The target is a CASTOR ACT domain-containing protein from Tremellales.

Target sequence: MTPPDKSSPALHLLVQPYLLYTLQYPASTPVPPSLFTGKHPFLSVTSSPGEITLVIGRDDEAGGTNTTSSAAGDVDLWEELGMGRPRESAGPWRAFRVRGPLDLSLTGILNELTTPLRHASVPIYALSTWDTDYVLVRSDRLDEAVRALEADGWEVIQPGQGA

Starting binder sequence: GYDDLFEGATISVSLFDYEYDGNNYLQITVLIKQEDDGSIIQVTFSILLDNKSYDEIEKAIRDRLKRIFGDDYKKLVDRIVKIIMDVIKEYYN

Structure prediction before any mutation:
């Protein structure tokens, strides 16, 4: 077992510039093909026993920079998707993206990311994809999350600071 | 330790098979919901199905999960592999 080298550029944590929302639907809910033709900076659709979960990013709220209309925005979100009112919803979230690529020698990265956030009592939604890992935190907990990750030795990169 | 992280966690598995560039793949999604703070860990990966026995499929899944979770979580990996293989048998039978 070898701890990851957090100084590696592949392990830099890139704060994504957009807000995300999670939506839960009954398993029988139709998923319109139009979801996949929309311009979402992030979309994940997961079907599991008993439920469908969407994780969706929205970037056009950033044009104004202000998020004071969150309740009205939630209604607009699922009207736009064509899926009806979800069973449950959560958000807004902010995401850390591990820069990647995560090669075969980099094991346990998801656990290394989530441990300091757990110790800081920051609830997460983590997604491991083919190319890299994403960790979502509540948007109002972002500063706490950044501090916990930096204290654990991660390098956190804000939007526009480089690639 | 790490056993405590998964004590009482709910594990769900979903499968989605697909064809890409003439090959058959199985997408596997594992959801781990931690009951103490409601955190969710979602792991999604695909394996090649073509010309593979169930033993080869199980090995590919186990190797991928060991890469994701590391060697310190063998009990968790064993539990997830069993759940996945049980679901695969039901899915294709």
């Amino acid at each position: 077992m070898t701890p990851p080298d957090k100084s590696s550029p592949a392990l830099h944590l890139l704060v994504q510039p957009y807000l995300l929302y999670t939506l839960q639907y009954p398993a029988s809910t139709p998923v319109p093909p139009s979801l996949f033709t929309g311009k979402h900076p992030f979309l994940s659709v997961t079907s599991s026993p008993g439920e469908i979960t969407l994780v969706i990013g929205r970037d056009d709220e950033a044009g104004g920079t202000n998020t004071t209309s969150s309740a009205a925005g939630d209604v607009d979100l699922w009207e736009e998707l064509g899926m009806g009112r979800p069973r449950e919803s959560a958000g807004p979230w902010r995401a850390f993206r591990v820069r990647g690529p995560l090669d075969l020698s980099l094991t346990g990265i998801l656990n290394e990311l989530t441990t300091p956030l757990r110790h800081a009592s920051v609830p997460i939604y983590a997604l491991s994809t083919w190319d890299t890992d994403y960790v979502l935190v509540r948007s109002d907990r972002l500063d706490e999350a950044v501090r916990a990750l930096e204290a654990d030795g991660w390098e956190v990169i804000q939007p526009g600071q480089g690639a | 330790g790490y056993d405590d992280l998964f004590e009482g966690a709910t594990i769900s598995v979903s499968l989605f098979d697909y064809e890409y560039d003439g090959n058959n793949y199985l997408q596997i999604t594992v959801l781990i919901k931690q009951e103490d703070d409601g955190s969710i860990i979602q792991v999604t990966f695909s394996i090649l199905l073509d010309n593979k026995s169930y033993d080869e499929i199980e090995k590919a899944i186990r190797d991928r999960l060991k890469r994701i979770f590391g060697d310190d979580y063998k009990k968790l990996v064993d539990r997830i592999v069993k759940i996945i293989m049980d679901v695969i048998k039901e899915y294709y039978n």

All structures here are computed, and every effect on binding is a prediction drawn from them rather than a measurement.

## Design 1: the first helix

The binder replacement R67→M is predicted to be unfavorable for binding. In the template, the best design so far, R67 rests against target L104 and forms a backbone hydrogen bond with target G108. Methionine is long but uncharged, and with it no reliable complex emerges, suggesting that arginine's polar tip matters.

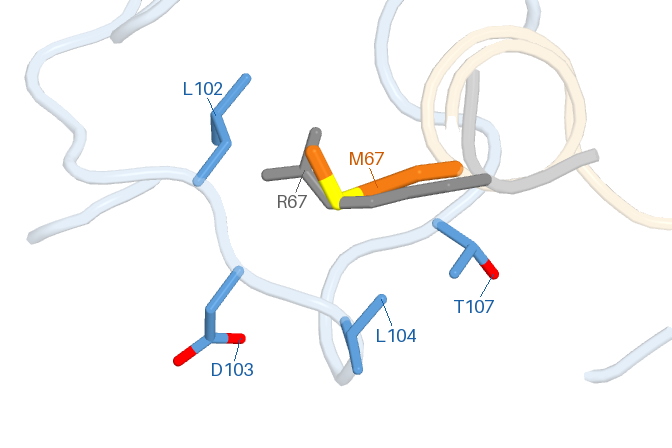
R67→M near target L102, D103, L104 and T107, with the old side chain gray, the new one orange and target residues blue. Each close-up shows one of several predicted models, with close polar atoms joined by dashes; a bond that most other predictions lack is treated as absent in the text.

## Design 2: the third strand

Here S39→I/I41→V/T44→L is examined. Predicted binding is greatly diminished, and the binder's placement becomes uncertain. In the template, S39 hydrogen-bonds to the backbone of target I124, I41 contacts target L110, and T44 pairs with the target S128 backbone. Removing two hydroxyls and shortening I41 may disturb this strand, but the effects cannot be separated.

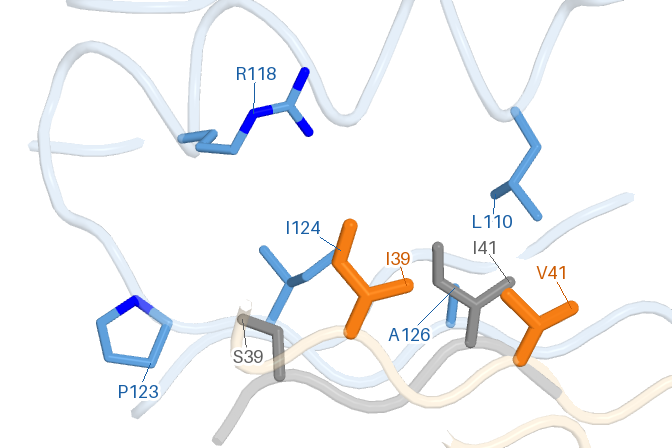
S39→I and I41→V near target L110, P123, I124 and A126.

## Design 3: two strands and a loop

As a result of L31→M/I41→A/Y73→F, predicted affinity is lost. Binder L31 only grazes the target, whereas I41 meets target L110 and Y73 meets target N111. Alanine removes most of one nonpolar side chain and phenylalanine drops a hydroxyl, but without a dependable model the cause stays open.

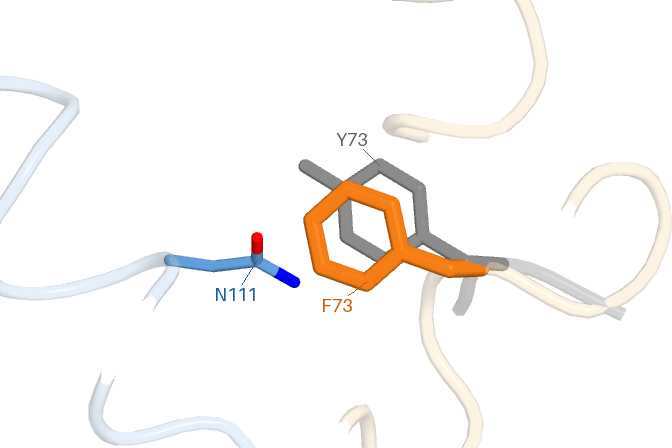
Y73→F beside target N111, with the variant overlaid on the earlier pose.

## Design 4: the interface margins

Where L31→I/K66→R is made, modelled affinity is essentially preserved. I31 stays marginal, near target T46 and S48, and R66 just reaches target T107. Binder D37 gains a salt bridge to target R118, while binder I41 shifts from target L110 to A126. These changes bring no net advantage, and the starting design remains the template.

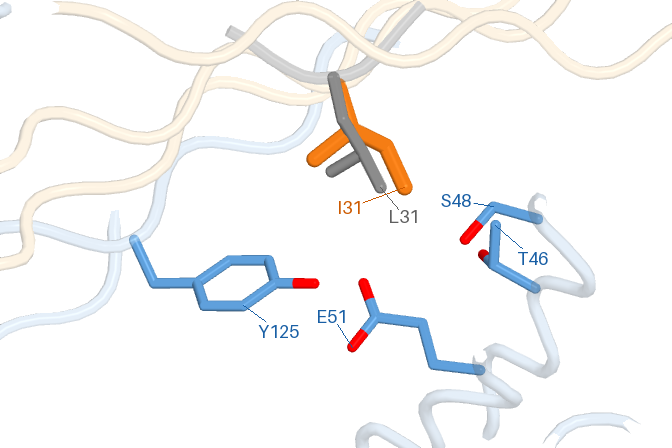
L31→I near target T46, S48, E51 and Y125.

## Design 5: strand, helix and loop

L31→A/R67→M/D72→E is expected to make the binder bind worse. L31 has little contact to lose and D72 lies against target M1, but no trustworthy complex shows what their replacements do. R67→M alone already lowers the prediction and could explain this result.

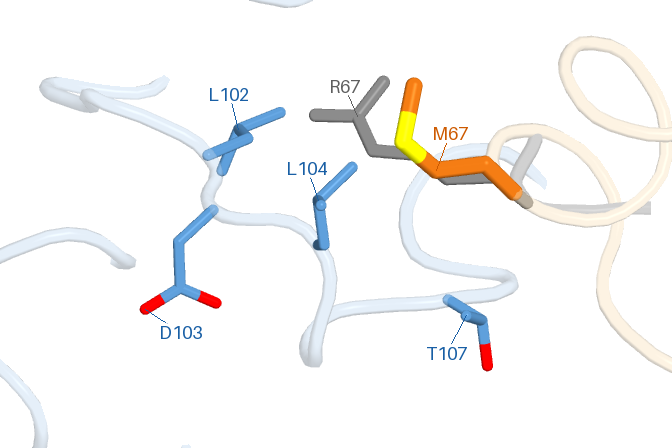
R67→M near target L102, D103, L104 and T107, overlaid on the earlier pose.

## Design 6: positions 46 and 73

In the computation, S46→P/Y73→L strengthens binding. Binder S46 only brushes target W130, whereas P46 packs against it, as proline rings often do with aromatics. L73 retains the contact with target N111, though binder I41 leaves target L110. The proline is a plausible but unisolated source of the gain, and both replacements enter the template.

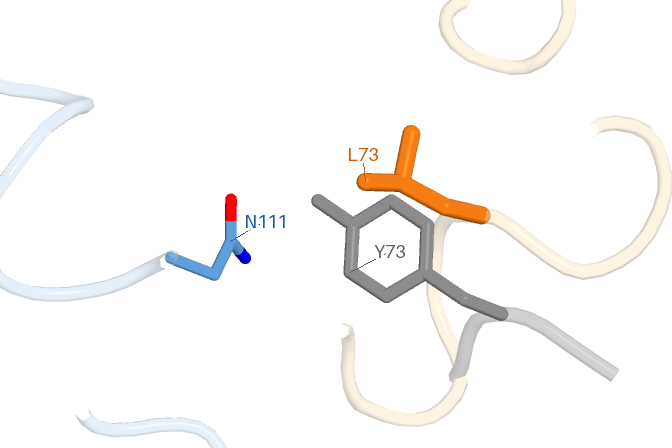
Y73→L beside target N111.

## Design 7: positions 42 and 64

Q42→S/R64→Y is predicted to be strongly unfavorable for binding, and yields no convincing complex. Template Q42 hydrogen-bonds to target T46 and Y125 and packs against target L127, while R64 lies on target W130. Serine may be too short for the first role, or tyrosine ill suited to the second.

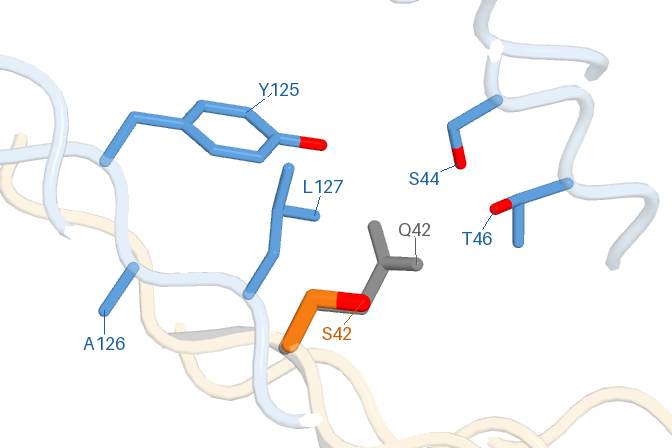
Q42→S near target T46, Y125, A126 and L127.

## Design 8: strand and helix

Here I40→L/V43→L/R67→A is examined. Predicted binding falls sharply, with no well-defined placement. Binder I40 pairs with the backbone of target I124 and A126, and V43 rests on target S128. Leucine favors strands less than these β-branched residues do, and alanine cannot match the reach of R67 toward target L104 and T107. Either change may contribute.

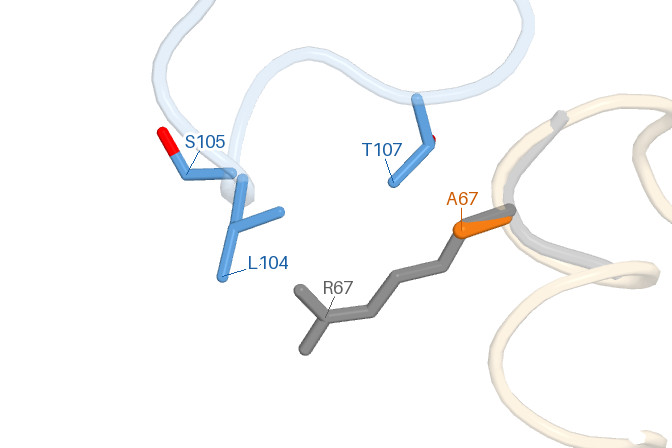
R67→A near target L104, S105 and T107, overlaid on the earlier pose.

## Design 9: position 42

As a result of Q42→N, predicted affinity is gained. The shorter amide gives up the hydrogen bond to target Y125, but keeps the one to target T46 and the backbone pairing with target A126 and S128. Binder R64 now bonds to the target W130 backbone, and binder K66 to that of target G108. Asparagine may let the helix settle closer, and it joins the template.

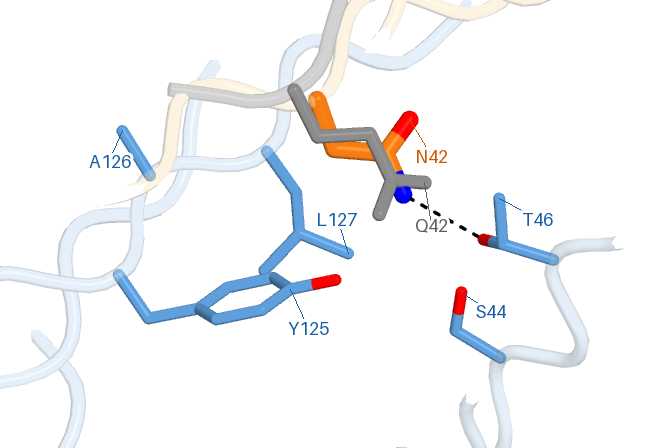
Q42→N near target T46, Y125, A126 and L127.

## Design 10: positions 12, 63 and 66

Where S12→A/D63→K/K66→R is made, modelled affinity climbs. A12, like serine, scarcely meets target P49. K63 packs on target L104, which aspartate only skims, and R66 adds contact with target T107. Longer side chains seem to cover this target loop better, although K66→R also appears in the neutral design 4. All three are carried forward.

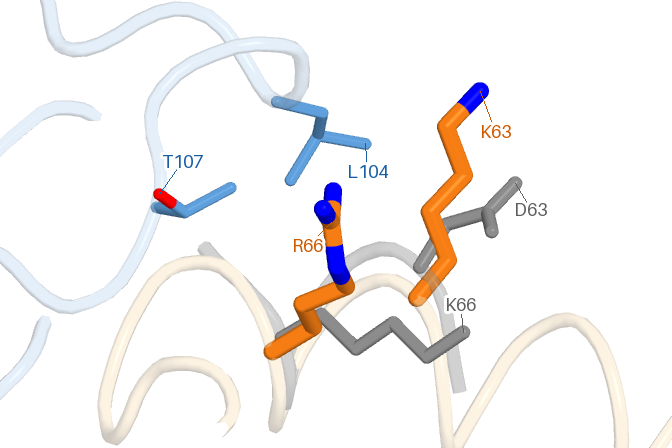
K66→R and D63→K near target L104 and T107.

## Design 11: position 67

R67→Y is expected to make the binder bind much worse. By now, binder R67 lies along target L102, D103, L104 and L106, hydrogen-bonds to target S128 and forms a salt bridge with target D133. Tyrosine gives no reliable complex. Like methionine, it lacks the charged, multiply hydrogen-bonding tip that this site appears to need.

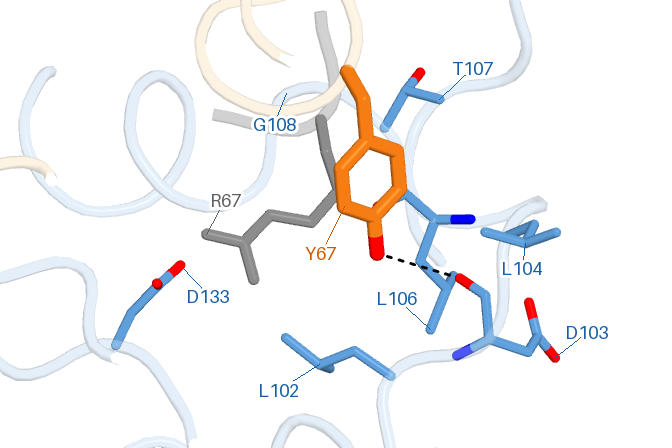
R67→Y among target L102, L104, L106 and D133.

## Design 12: positions 38, 67 and 71

In the computation, G38→E/R67→A/D71→S greatly weakens binding and leaves the pose unresolved. Binder G38 has no consistent target contact, and D71 only skirts target M1. Stripping the side chain from R67 is the likeliest cause, though losing a flexible glycine could also matter.

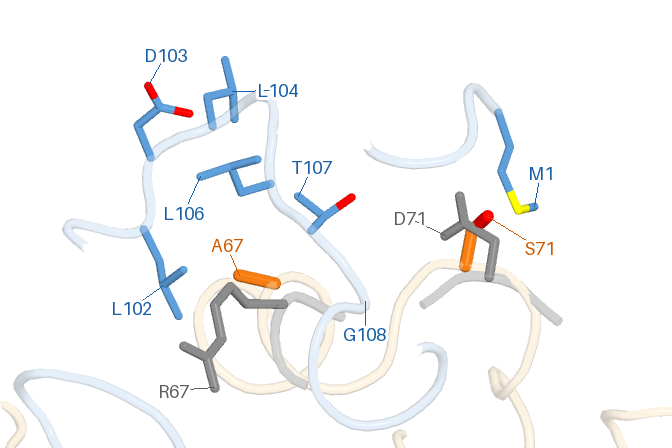
R67→A and D71→S with target M1, L102, L104 and L106.

## Design 13: positions 2 and 68

Y2→V/I68→S is predicted to be favorable for binding. V2 drops tyrosine's contact with target T115. S68 keeps backbone bonds to target L110 and N111 but releases target I109 and S128. Binder R64 now hydrogen-bonds to target S128 and trades the target W130 backbone for that of T129, while binder R67 bonds to the target L102 backbone. The smaller serine may make room for these arginines. Both replacements enter the template.

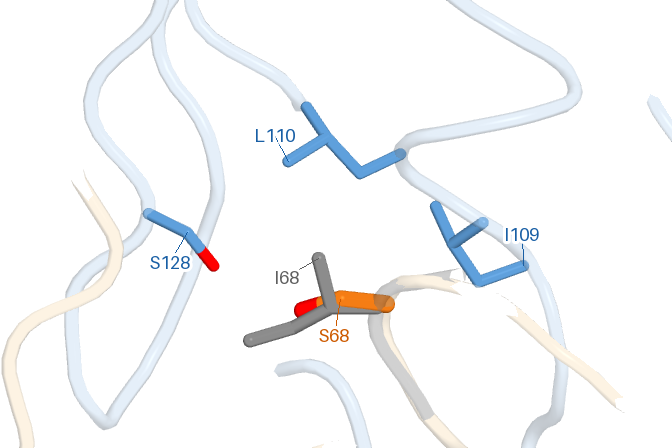
I68→S near target I109, L110 and S128.

## Design 14: position 43

Here V43→I is examined. Predicted binding is largely unaffected. Isoleucine keeps the β-branch and the contact with target S128, and also reaches target L110. The extra contact brings no evident benefit, so the template keeps valine.

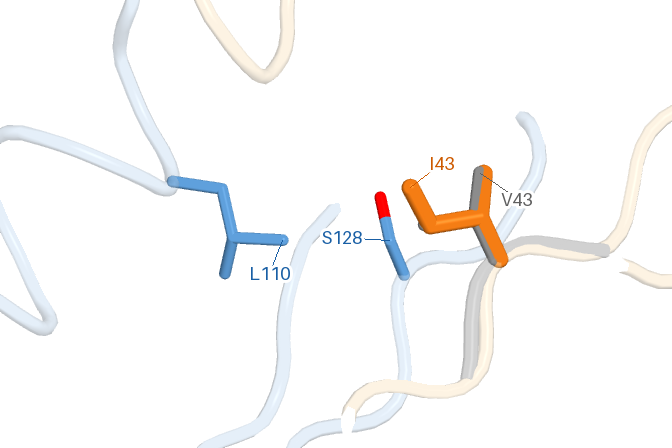
V43→I near target L110 and S128.

## Design 15: positions 12, 66 and 67

As a result of A12→N/R66→S/R67→N, much predicted affinity is lost. N12 and S66 make no lasting target contact. N67 retains only the backbone bond to target G108, losing arginine's packing and its bonds to target L102, T129 and W130. Binder I41 and F69 gain contact with target L110, which apparently cannot compensate for the two arginines.

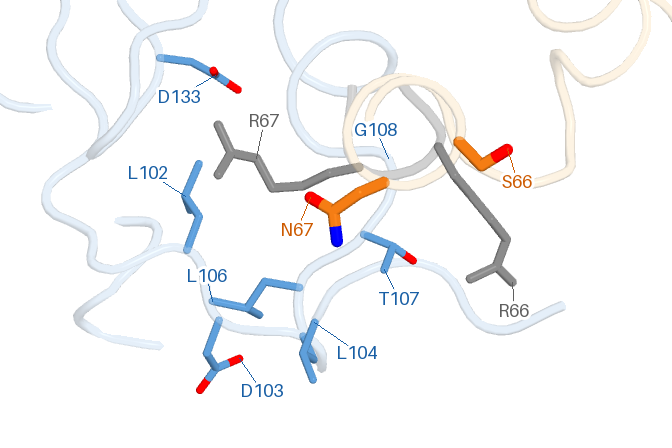
R67→N and R66→S near target L102, L104, T107 and G108.

## Design 16: positions 42 and 44

Where N42→H/T44→P is made, modelled affinity drops steeply. H42 keeps asparagine's hydrogen bonds. P44 touches target S128 but, having no backbone NH, loses threonine's hydrogen bond to it, and binder R64 loses its bond to target T129. Broken strand pairing is the more likely explanation.

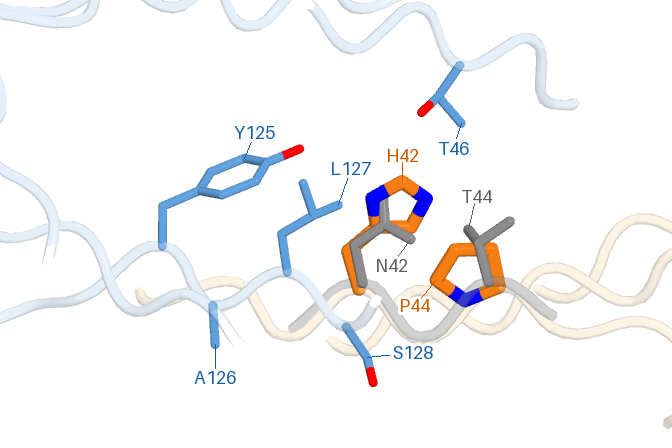
N42→H and T44→P near target T46, L127 and S128.

## Design 17: positions 40 and 64

I40→V/R64→Y is expected to make the binder bind worse. V40 preserves the contacts with target I124, Y125 and A126. Y64 packs on target L104 instead of hydrogen-bonding to target S128 and T129, and binder T44 and R67 each lose a hydrogen bond. This points to the missing arginine, as design 7 may also do, although R64→Y is never tested alone.

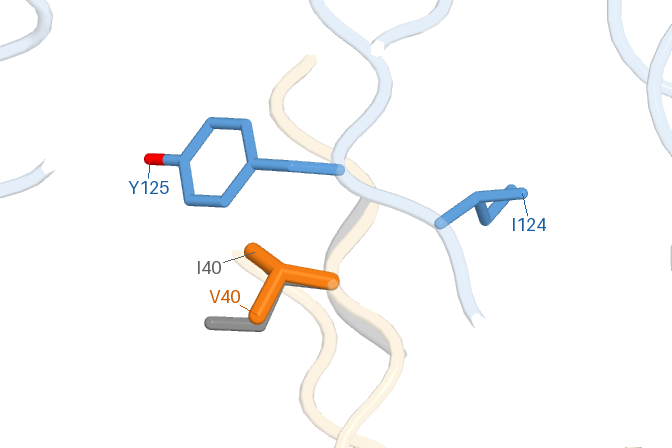
I40→V near target I124 and Y125.

## What the predictions favor

Design 13 is the best overall, with a confidently modelled interface and far better predicted binding than the start. It carries Y2→V/S12→A/Q42→N/S46→P/D63→K/K66→R/I68→S/Y73→L.

Final sequence: GVDDLFEGATIAVSLFDYEYDGNNYLQITVLIKQEDDGSIINVTFPILLDNKSYDEIEKAIRKRLRRSFGDDLKKLVDRIVKIIMDVIKEYYN

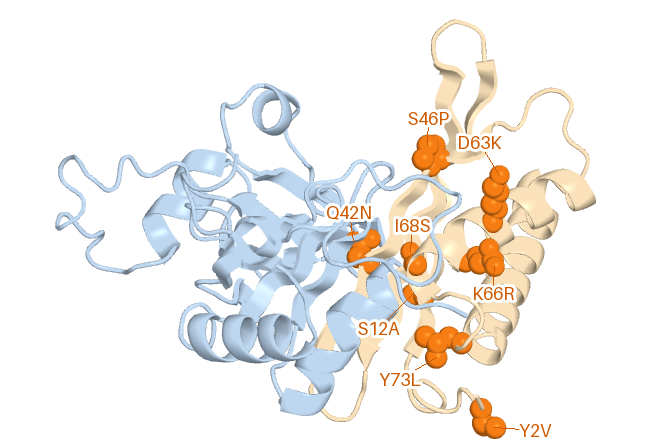
The final complex, with the target pale blue, the binder pale orange and side chains that differ from the start as orange spheres.

The predictions favor a binder strand whose positions 40, 42 and 44 pair with the backbone of target I124, A126 and S128. Position 42 prefers asparagine to glutamine, bonding to target T46, and position 43 accepts valine or isoleucine. Proline at 46, against target W130, belongs to an improving pair of replacements.

On the binder helix, the clearest preference is arginine at 67, with its stem along target L102, L104 and L106 and its tip offering hydrogen bonds. Less directly, the models support arginine at 64 for target S128 and T129, long basic side chains at 63 and 66 for target L104 and T107, and a small residue at 68.

The predictions argue against replacing R67, since every design that does so fares worse, and caution against tyrosine at 64 and proline at 44. Extra nonpolar contact with target L110 offers no computed gain by itself.